Researcher: The design is a nanobody against a reactive intermediate/imine deaminase from Actinomycetes. How does it sit?

Target: MSDVVRTQFADGRTRPYSASAAAGGTIFLCGQVPTRADGTTPADIAGQVRQAFDNLEAVLAEAGSTLSHLLKLTVYLADLDEFDAYNAAYLARLEGHPLPPRTTVQVAGFRGDKRIEIDAVAASTT

Starting nanobody: QVQLVESGGGVVQPGRSLRLSCAASGSGIIFSDMGWYRQAPGKQRELVASISRGGKYTNYADSVKGRFTISRDNSKNTMYLQMNSLKPEDTAVYYCYAFAIRSRGGIYTAAGDYWGQGTQVTVSS

Predicted structure:
């Protein structure tokens, strides 16, 4: 029987969800939004993509994984008219990493000024 | 080649209006986020307003909220800044900004920040 291993957020604040949960070498991560440590959000889509991936990388590290060990990405966009800008920033941010399987869809919206959210599954490196 | 050409600047009295235009062009180029920045003498360039490609997301400097309105027409690749209730503090060179991309076979080139040469706005009593 495989135990479920969970991580919490490094900032110590209580949330109604874990940062990650893993079992059997597979890690599921909470959705990553482009919020900086000071609570602000980059104003443009390319900056939001970079910040969301930086946040993903941090949670992956806490969970014992890396951007090179992504098994699946699901990307939610507020506006598919921004697909090419998102995709260009995505490819630039993942330069040097294997590109994972990816789904990108438009959603009705996000709270505040967020324009992207990233949902990820990763393999443990441990 | 990406080109951004501003127009509509000039000299006006306080309380009057101006409308700036930025015509964006380039073969095979997609213009994503666009915006207006301004720079007064001796000051750093500051964001005035920005707009996403679909128009859903706009951002304004606090000093211009309620007086300026950004818009865009993607069929003409043109962005506008309607500047109402102008103040002497609005005097600056106004620059068009865009993030631009060329996509060819799933490969992105020319991806980056682009700037126009600027148009002068002078508000004097």
């Amino acid at each position: 029987m495989s135990d479920v291993v969970r991580t919490q957020f490094a900032d110590g604040r209580t949330r109604p969800y874990s940062a990650s949960a893993a079992a059997g070498g597979t890690i599921f991560l909470c959705g990553q939004v482009p919020t900086r440590a000071d609570g602000t959000t980059p104003a443009d889509i390319a900056g939001q993509v970079r910040q969301a991936f930086d946040n993903l990388e941090a949670v992956l590290a806490e969970a014992g994984s890396t951007l090179s060990h992504l098994l699946k990405l699901t990307v939610y966009l507020a506006d598919l008219d921004e697909f090419d800008a998102y995709n260009a920033a995505y490819l630039a941010r993942l330069e040097g990493h294997p590109l994972p399987p990816r789904t990108t869809v438009q959603v009705a919206g996000f709270r505040g000024d967020k324009r992207i959210e990233i949902d990820a599954v990763a393999a443990s490196t441990t | 080649q990406v080109q951004l050409v501003e127009s509509g600047g000039g000299v006006v009295q306080p309380g009057r209006s101006l409308r700036l235009s930025c015509a964006a062009s380039g073969s095979g180029i997609i213009f994503s986020d666009m915006g207006w920045y301004r720079q007064a003498p001796g000051k750093q360039r500051e964001l005035v307003a920005s707009i996403s490609r679909g128009g859903k997301y706009t951002n304004y400097a606090d000093s211009v909220k309620g007086r300026f309105t950004i818009s865009r027409d993607n069929s003409k690749n043109t962005m506008y800044l309607q500047m109402n209730s102008l103040k002497p503090e609005d005097t600056a060179v106004y620059y068009c900004y865009a993030f631009a991309i060329r996509s060819r076979g799933g490969i992105y080139t020319a991806a980056g920040d682009y700037w126009g040469q600027g148009t002068q706005v002078t508000v004097s009593s």

Modeller: In CDR1, I30 rests on target D84, while D33 forms a salt bridge with target R115. In CDR2, Y57 lies against target A78 and R115. In CDR3, F99 touches target A46 and, with I101 and Y108, covers the target helix from D84 to L91. Numbering is sequential along each chain. All structures and binding outcomes here are computed, not measured.

Researcher: Does S32V/D33H/R53K leave the target more firmly bound in the prediction?

Modeller: No, far less firmly, with no reliable pose. Binder D33 loses the charge that pairs with target R115, but the other swaps alter contacts with target I45, A85 and D81, so the blame cannot be assigned.

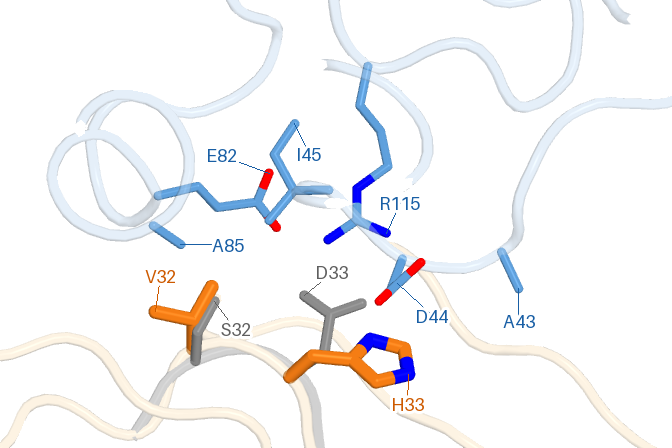
D33H and S32V are overlaid on the earlier pose near target I45 and R115, with old side chains gray, new ones orange and target residues blue. Dashes in these pictures mark polar contacts in a single prediction; the description keeps to bonds found in a majority of the models.

Researcher: Is Y57G/N59S/I101S predicted to be a tighter or looser binder?

Modeller: Much looser, and its placement is uncertain. Binder Y57 and I101 both give up bulk that lies against the target, plausibly weakening two patches at once. The start remains the parent sequence, the best so far.

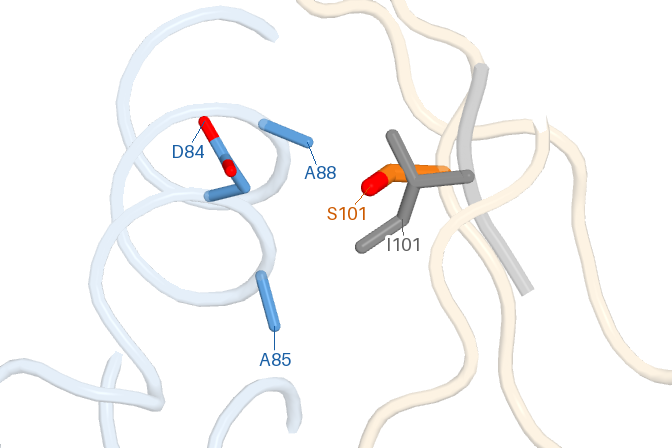
I101S is overlaid on the earlier pose beside target D84, A85 and A88.

Researcher: What does N59K/Y108R/T109V do to predicted affinity?

Modeller: It raises it greatly, making this the parent sequence. Where N59 only grazes target A43, K59 packs against it, hydrogen-bonds to the target T41 backbone and pairs with target D113. R108 trades tyrosine's broad helix contacts for a salt bridge to target D84, and V109 brushes target A88 and L91. Binder K56 also gains a salt bridge to target D79. This step cannot separate the swaps' contributions.

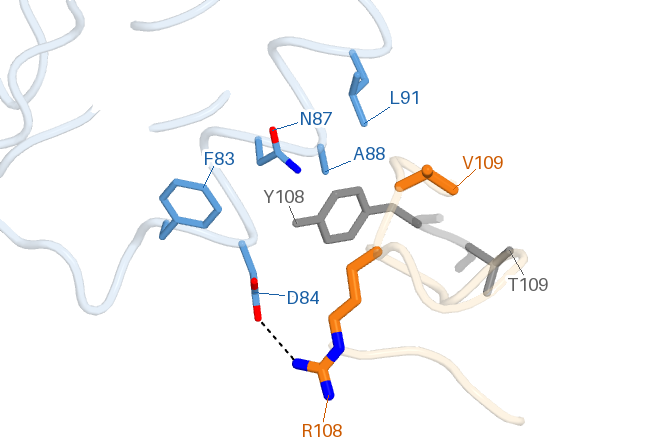
Y108R and T109V appear beside target D84, N87, A88 and L91.

Researcher: Is S32V/K59N/F99Y expected to hold more firmly than this new parent sequence?

Modeller: No, far less firmly, and no dependable pose emerges. It removes the lysine facing target D113 and adds a hydroxyl where binder F99 meets target A46, A88 and A89. Those alanines may disfavor a polar group, though S32V could also contribute.

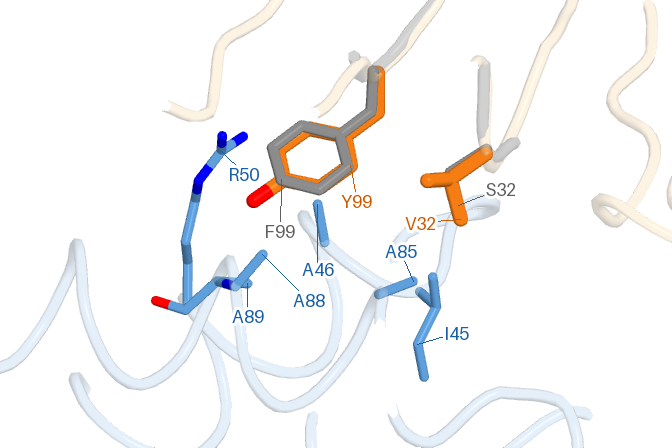
F99Y and S32V are overlaid on the earlier pose near target I45, A46, A88 and A89.

Researcher: Does Y57R alone model as tighter or looser?

Modeller: Much looser, with no convincing placement. The tyrosine lies against target D79, E82 and R115. Arginine might suit the acids, but it sacrifices the ring and probably puts positive charge beside R115.

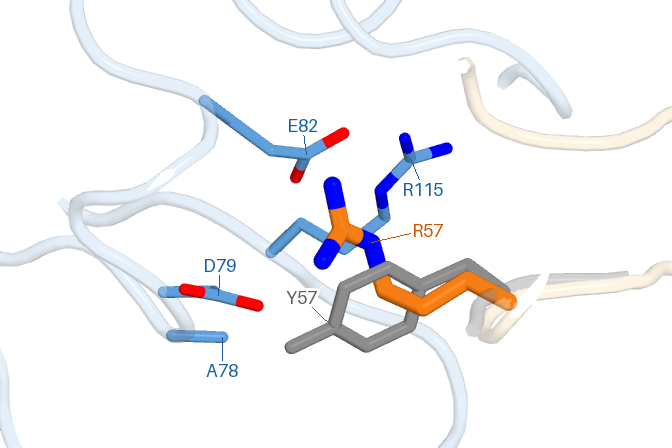
Y57R is overlaid on the earlier pose near target D79, E82 and R115.

Researcher: How does D33N/Y57E/I101L affect computed affinity?

Modeller: It reduces it sharply, leaving the pose unresolved. Asparagine cannot keep the salt bridge to target R115, and glutamate would face the target acids D79 and E82. Either could hurt, as could reshaping binder I101 against the helix.

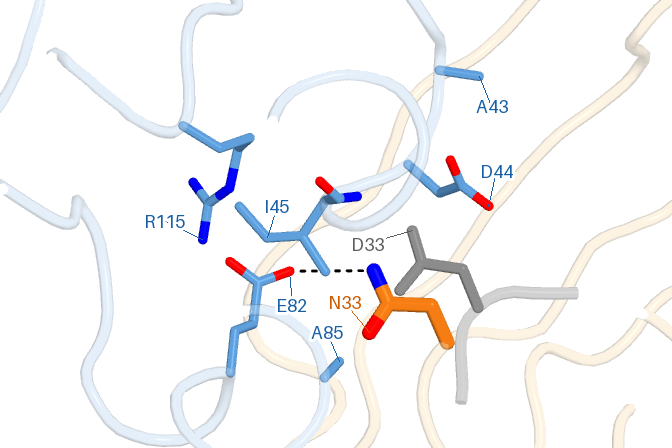
D33N appears with target D44, I45, E82 and R115.

Researcher: Is the target predicted to be held more firmly with just D33L?

Modeller: No, far less firmly, without a trustworthy pose. The aspartate pairs with target R115 and hydrogen-bonds to the target I45 backbone. Leucine can do neither, which suggests these bonds outweigh any repulsion from nearby target E82.

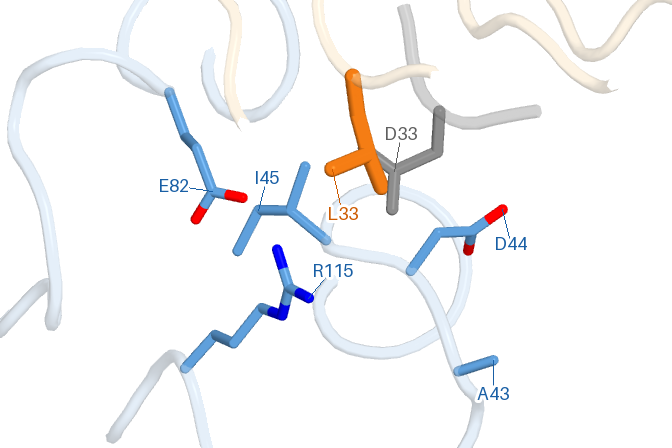
D33L appears among target D44, I45, E82 and R115.

Researcher: Should we expect K56P/Y57N/F99M to bind tighter or looser?

Modeller: Much looser, in a prediction that finds no clear pose. The salt bridge to target D79 goes, along with two interface rings, and proline may distort CDR2. Their effects cannot be untangled.

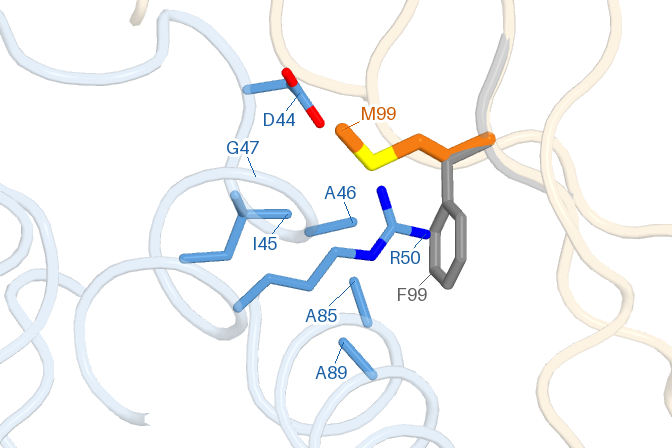
F99M is overlaid on the earlier pose near target A46, A85 and A89.

Researcher: What does the reversal R108Y do to predicted affinity?

Modeller: It raises it, and the swap joins the parent sequence. Tyrosine still rests on target D84 without the salt bridge, and binder I101 regains contact with that residue. Ring packing seems to suit this spot better than charge pairing, so the earlier gain probably comes from N59K, T109V or both.

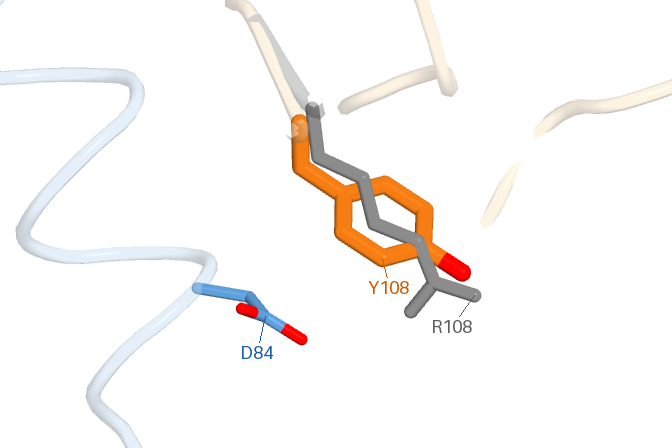
R108Y appears against target D84.

Researcher: Does Y108Q give a firmer modelled hold than that?

Modeller: No, a far weaker one. Glutamine lies against target A88 instead of D84. Both tyrosine and arginine reach D84, so losing that contact may be the cost.

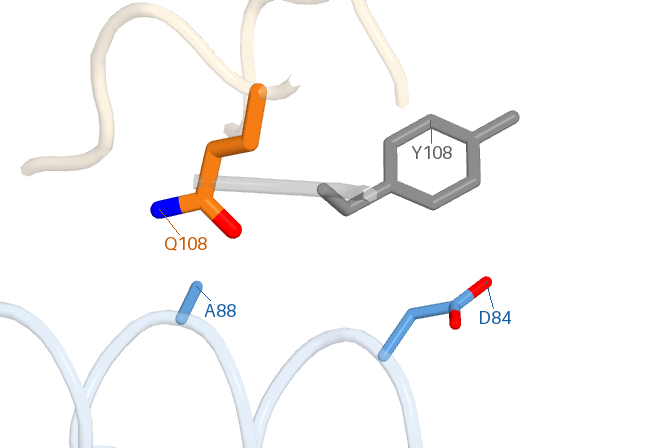
Y108Q appears with target D84 and A88.

Researcher: Is K59S tighter or looser in the prediction?

Modeller: Neither; it roughly matches the parent sequence, which keeps K59. Serine only grazes target A43 and loses the bonds to target T41 and D113, while binder Y97 loses its hydrogen bond to target D44. The contacts don't explain why this costs so little.

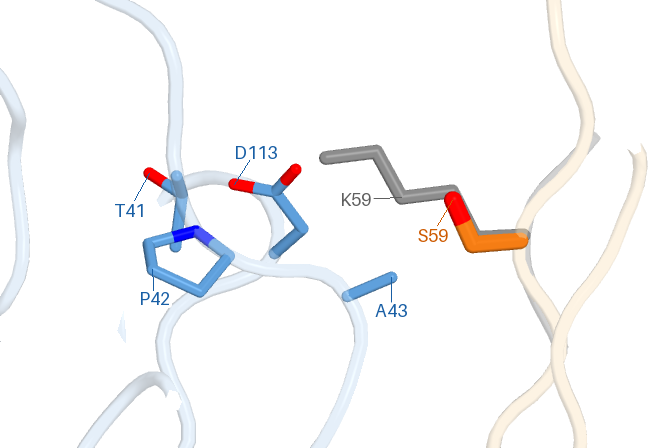
K59S appears near target T41, A43 and D113.

Researcher: What happens to computed affinity with D33K?

Modeller: It falls steeply, with no credible pose. Reversing the charge would turn attraction to target R115 into repulsion and forfeit the bond to the target I45 backbone. Every replacement here lacks the carboxylate, a likely common weakness.

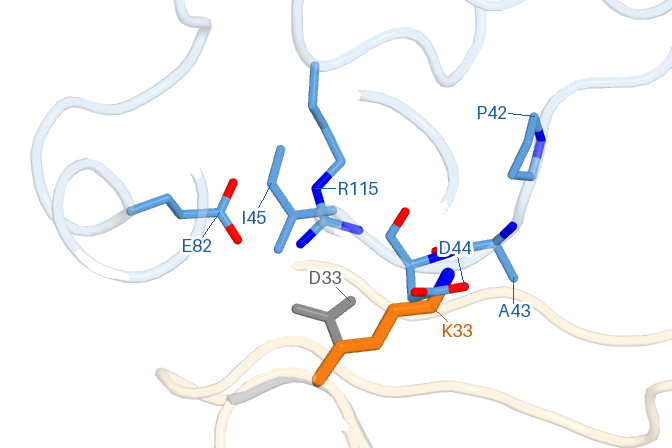
D33K is overlaid on the earlier pose near target I45, E82 and R115.

Researcher: Is Y97I predicted to hold the target more firmly than the parent sequence does?

Modeller: No, far less firmly. This CDR3 tyrosine's hydrogen bond to target D44 disappears, isoleucine finds no lasting contact, and binder L47 leaves target A43. Since the K59S step loses that bond at little cost, the ring's bulk may matter more than the bond.

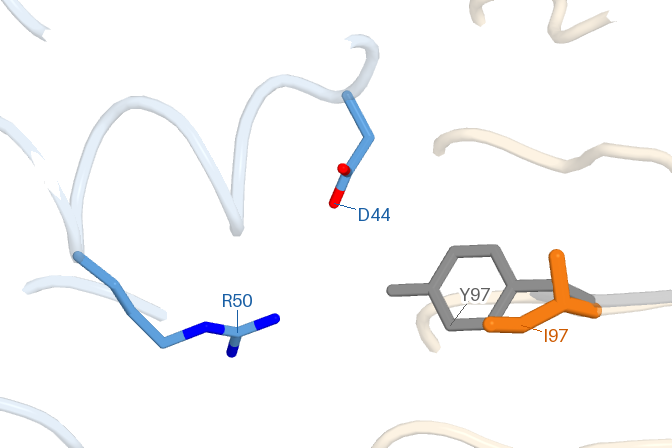
Y97I appears with target D44 and R50.

Researcher: Does S52L model as tighter or looser?

Modeller: Much looser. Serine just brushes target E82 and R115, whereas leucine presses on target D44 and E82. Despite new backbone hydrogen bonds elsewhere, binder D33 loses its salt bridge to target R115 and sits near the like charge of target D44. The extra bulk probably disturbs that pairing.

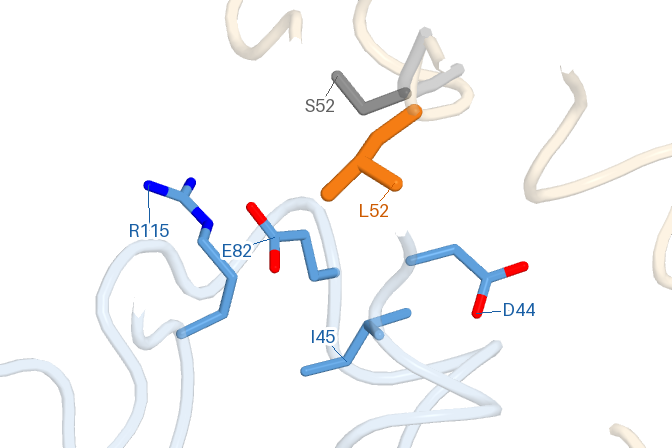
S52L appears among target D44, E82 and R115.

Researcher: What does K56G/D113N in the binder do to predicted affinity?

Modeller: It reduces it greatly. Binder K56 loses its salt bridge to target D79, and binder D113 loses its own to target R50. Neither replacement keeps a steady contact, and either loss could be responsible.

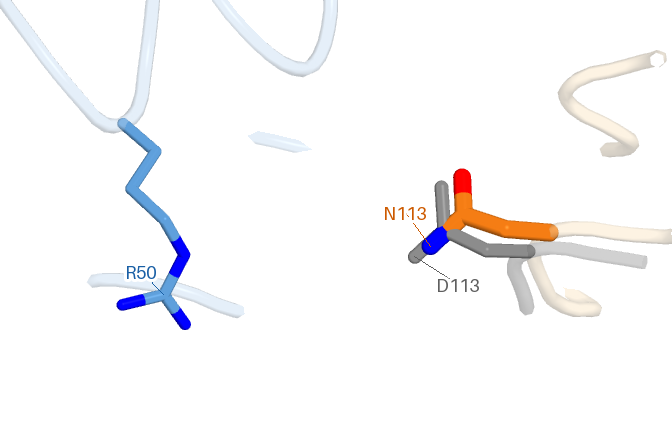
The binder swap D113N appears beside target R50.

Researcher: Is S50I/D113E expected to hold the target more firmly?

Modeller: Yes, more firmly, and both swaps are kept. Where serine hardly reaches target A43, isoleucine packs against A43 and D44. Binder E113 retains the salt bridge to target R50, though it lies near acidic target D44. Binder K56 adds a salt bridge to target D81, and Y57 trades packing on target D79 and E82 for a hydrogen bond to the A43 backbone. Neither swap can be credited alone.

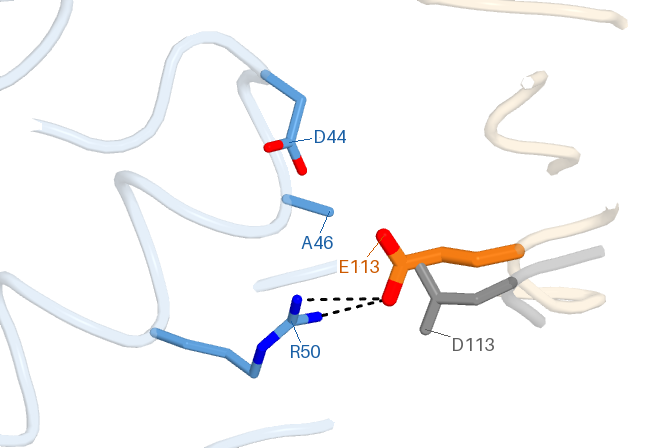
The binder swap D113E appears with target D44, A46 and R50.

Researcher: Which design is best overall?

Modeller: The one carrying S50I/N59K/T109V/D113E, which has a confidently modelled interface and is predicted to bind far better than the start.

Its sequence is: QVQLVESGGGVVQPGRSLRLSCAASGSGIIFSDMGWYRQAPGKQRELVAIISRGGKYTKYADSVKGRFTISRDNSKNTMYLQMNSLKPEDTAVYYCYAFAIRSRGGIYVAAGEYWGQGTQVTVSS

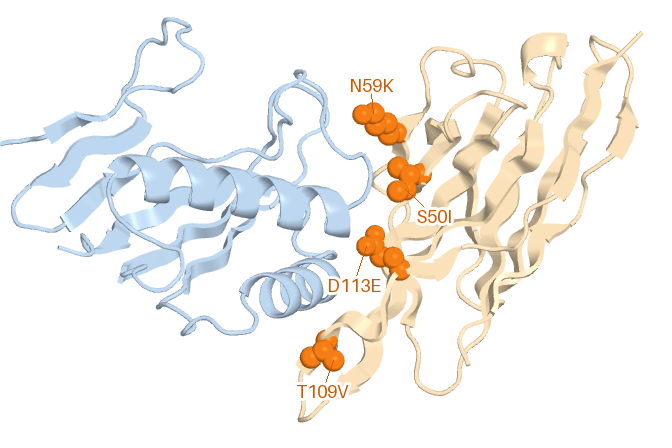
The whole final complex shows the target in pale blue and the binder in pale orange, with side chains that differ from the start as orange spheres.

Researcher: What does this target want from a binder?

Modeller: The predictions favor aspartate at binder position 33, facing target R115 and the I45 backbone, and tyrosines at 57, 97 and 108, against target R115, D44 and D84 respectively. Swaps made in groups also point to nonpolar F99 and I101 on the target's alanine-rich helical surface, I50 on its A43 loop, lysine at 56 for target D79 and D81, and an acid at 113 for target R50. Binder position 59 accepts lysine or serine. The predictions disfavor removing the negative charge at 33, crowding 52 with leucine or replacing those tyrosines, even when the replacement offers a salt bridge.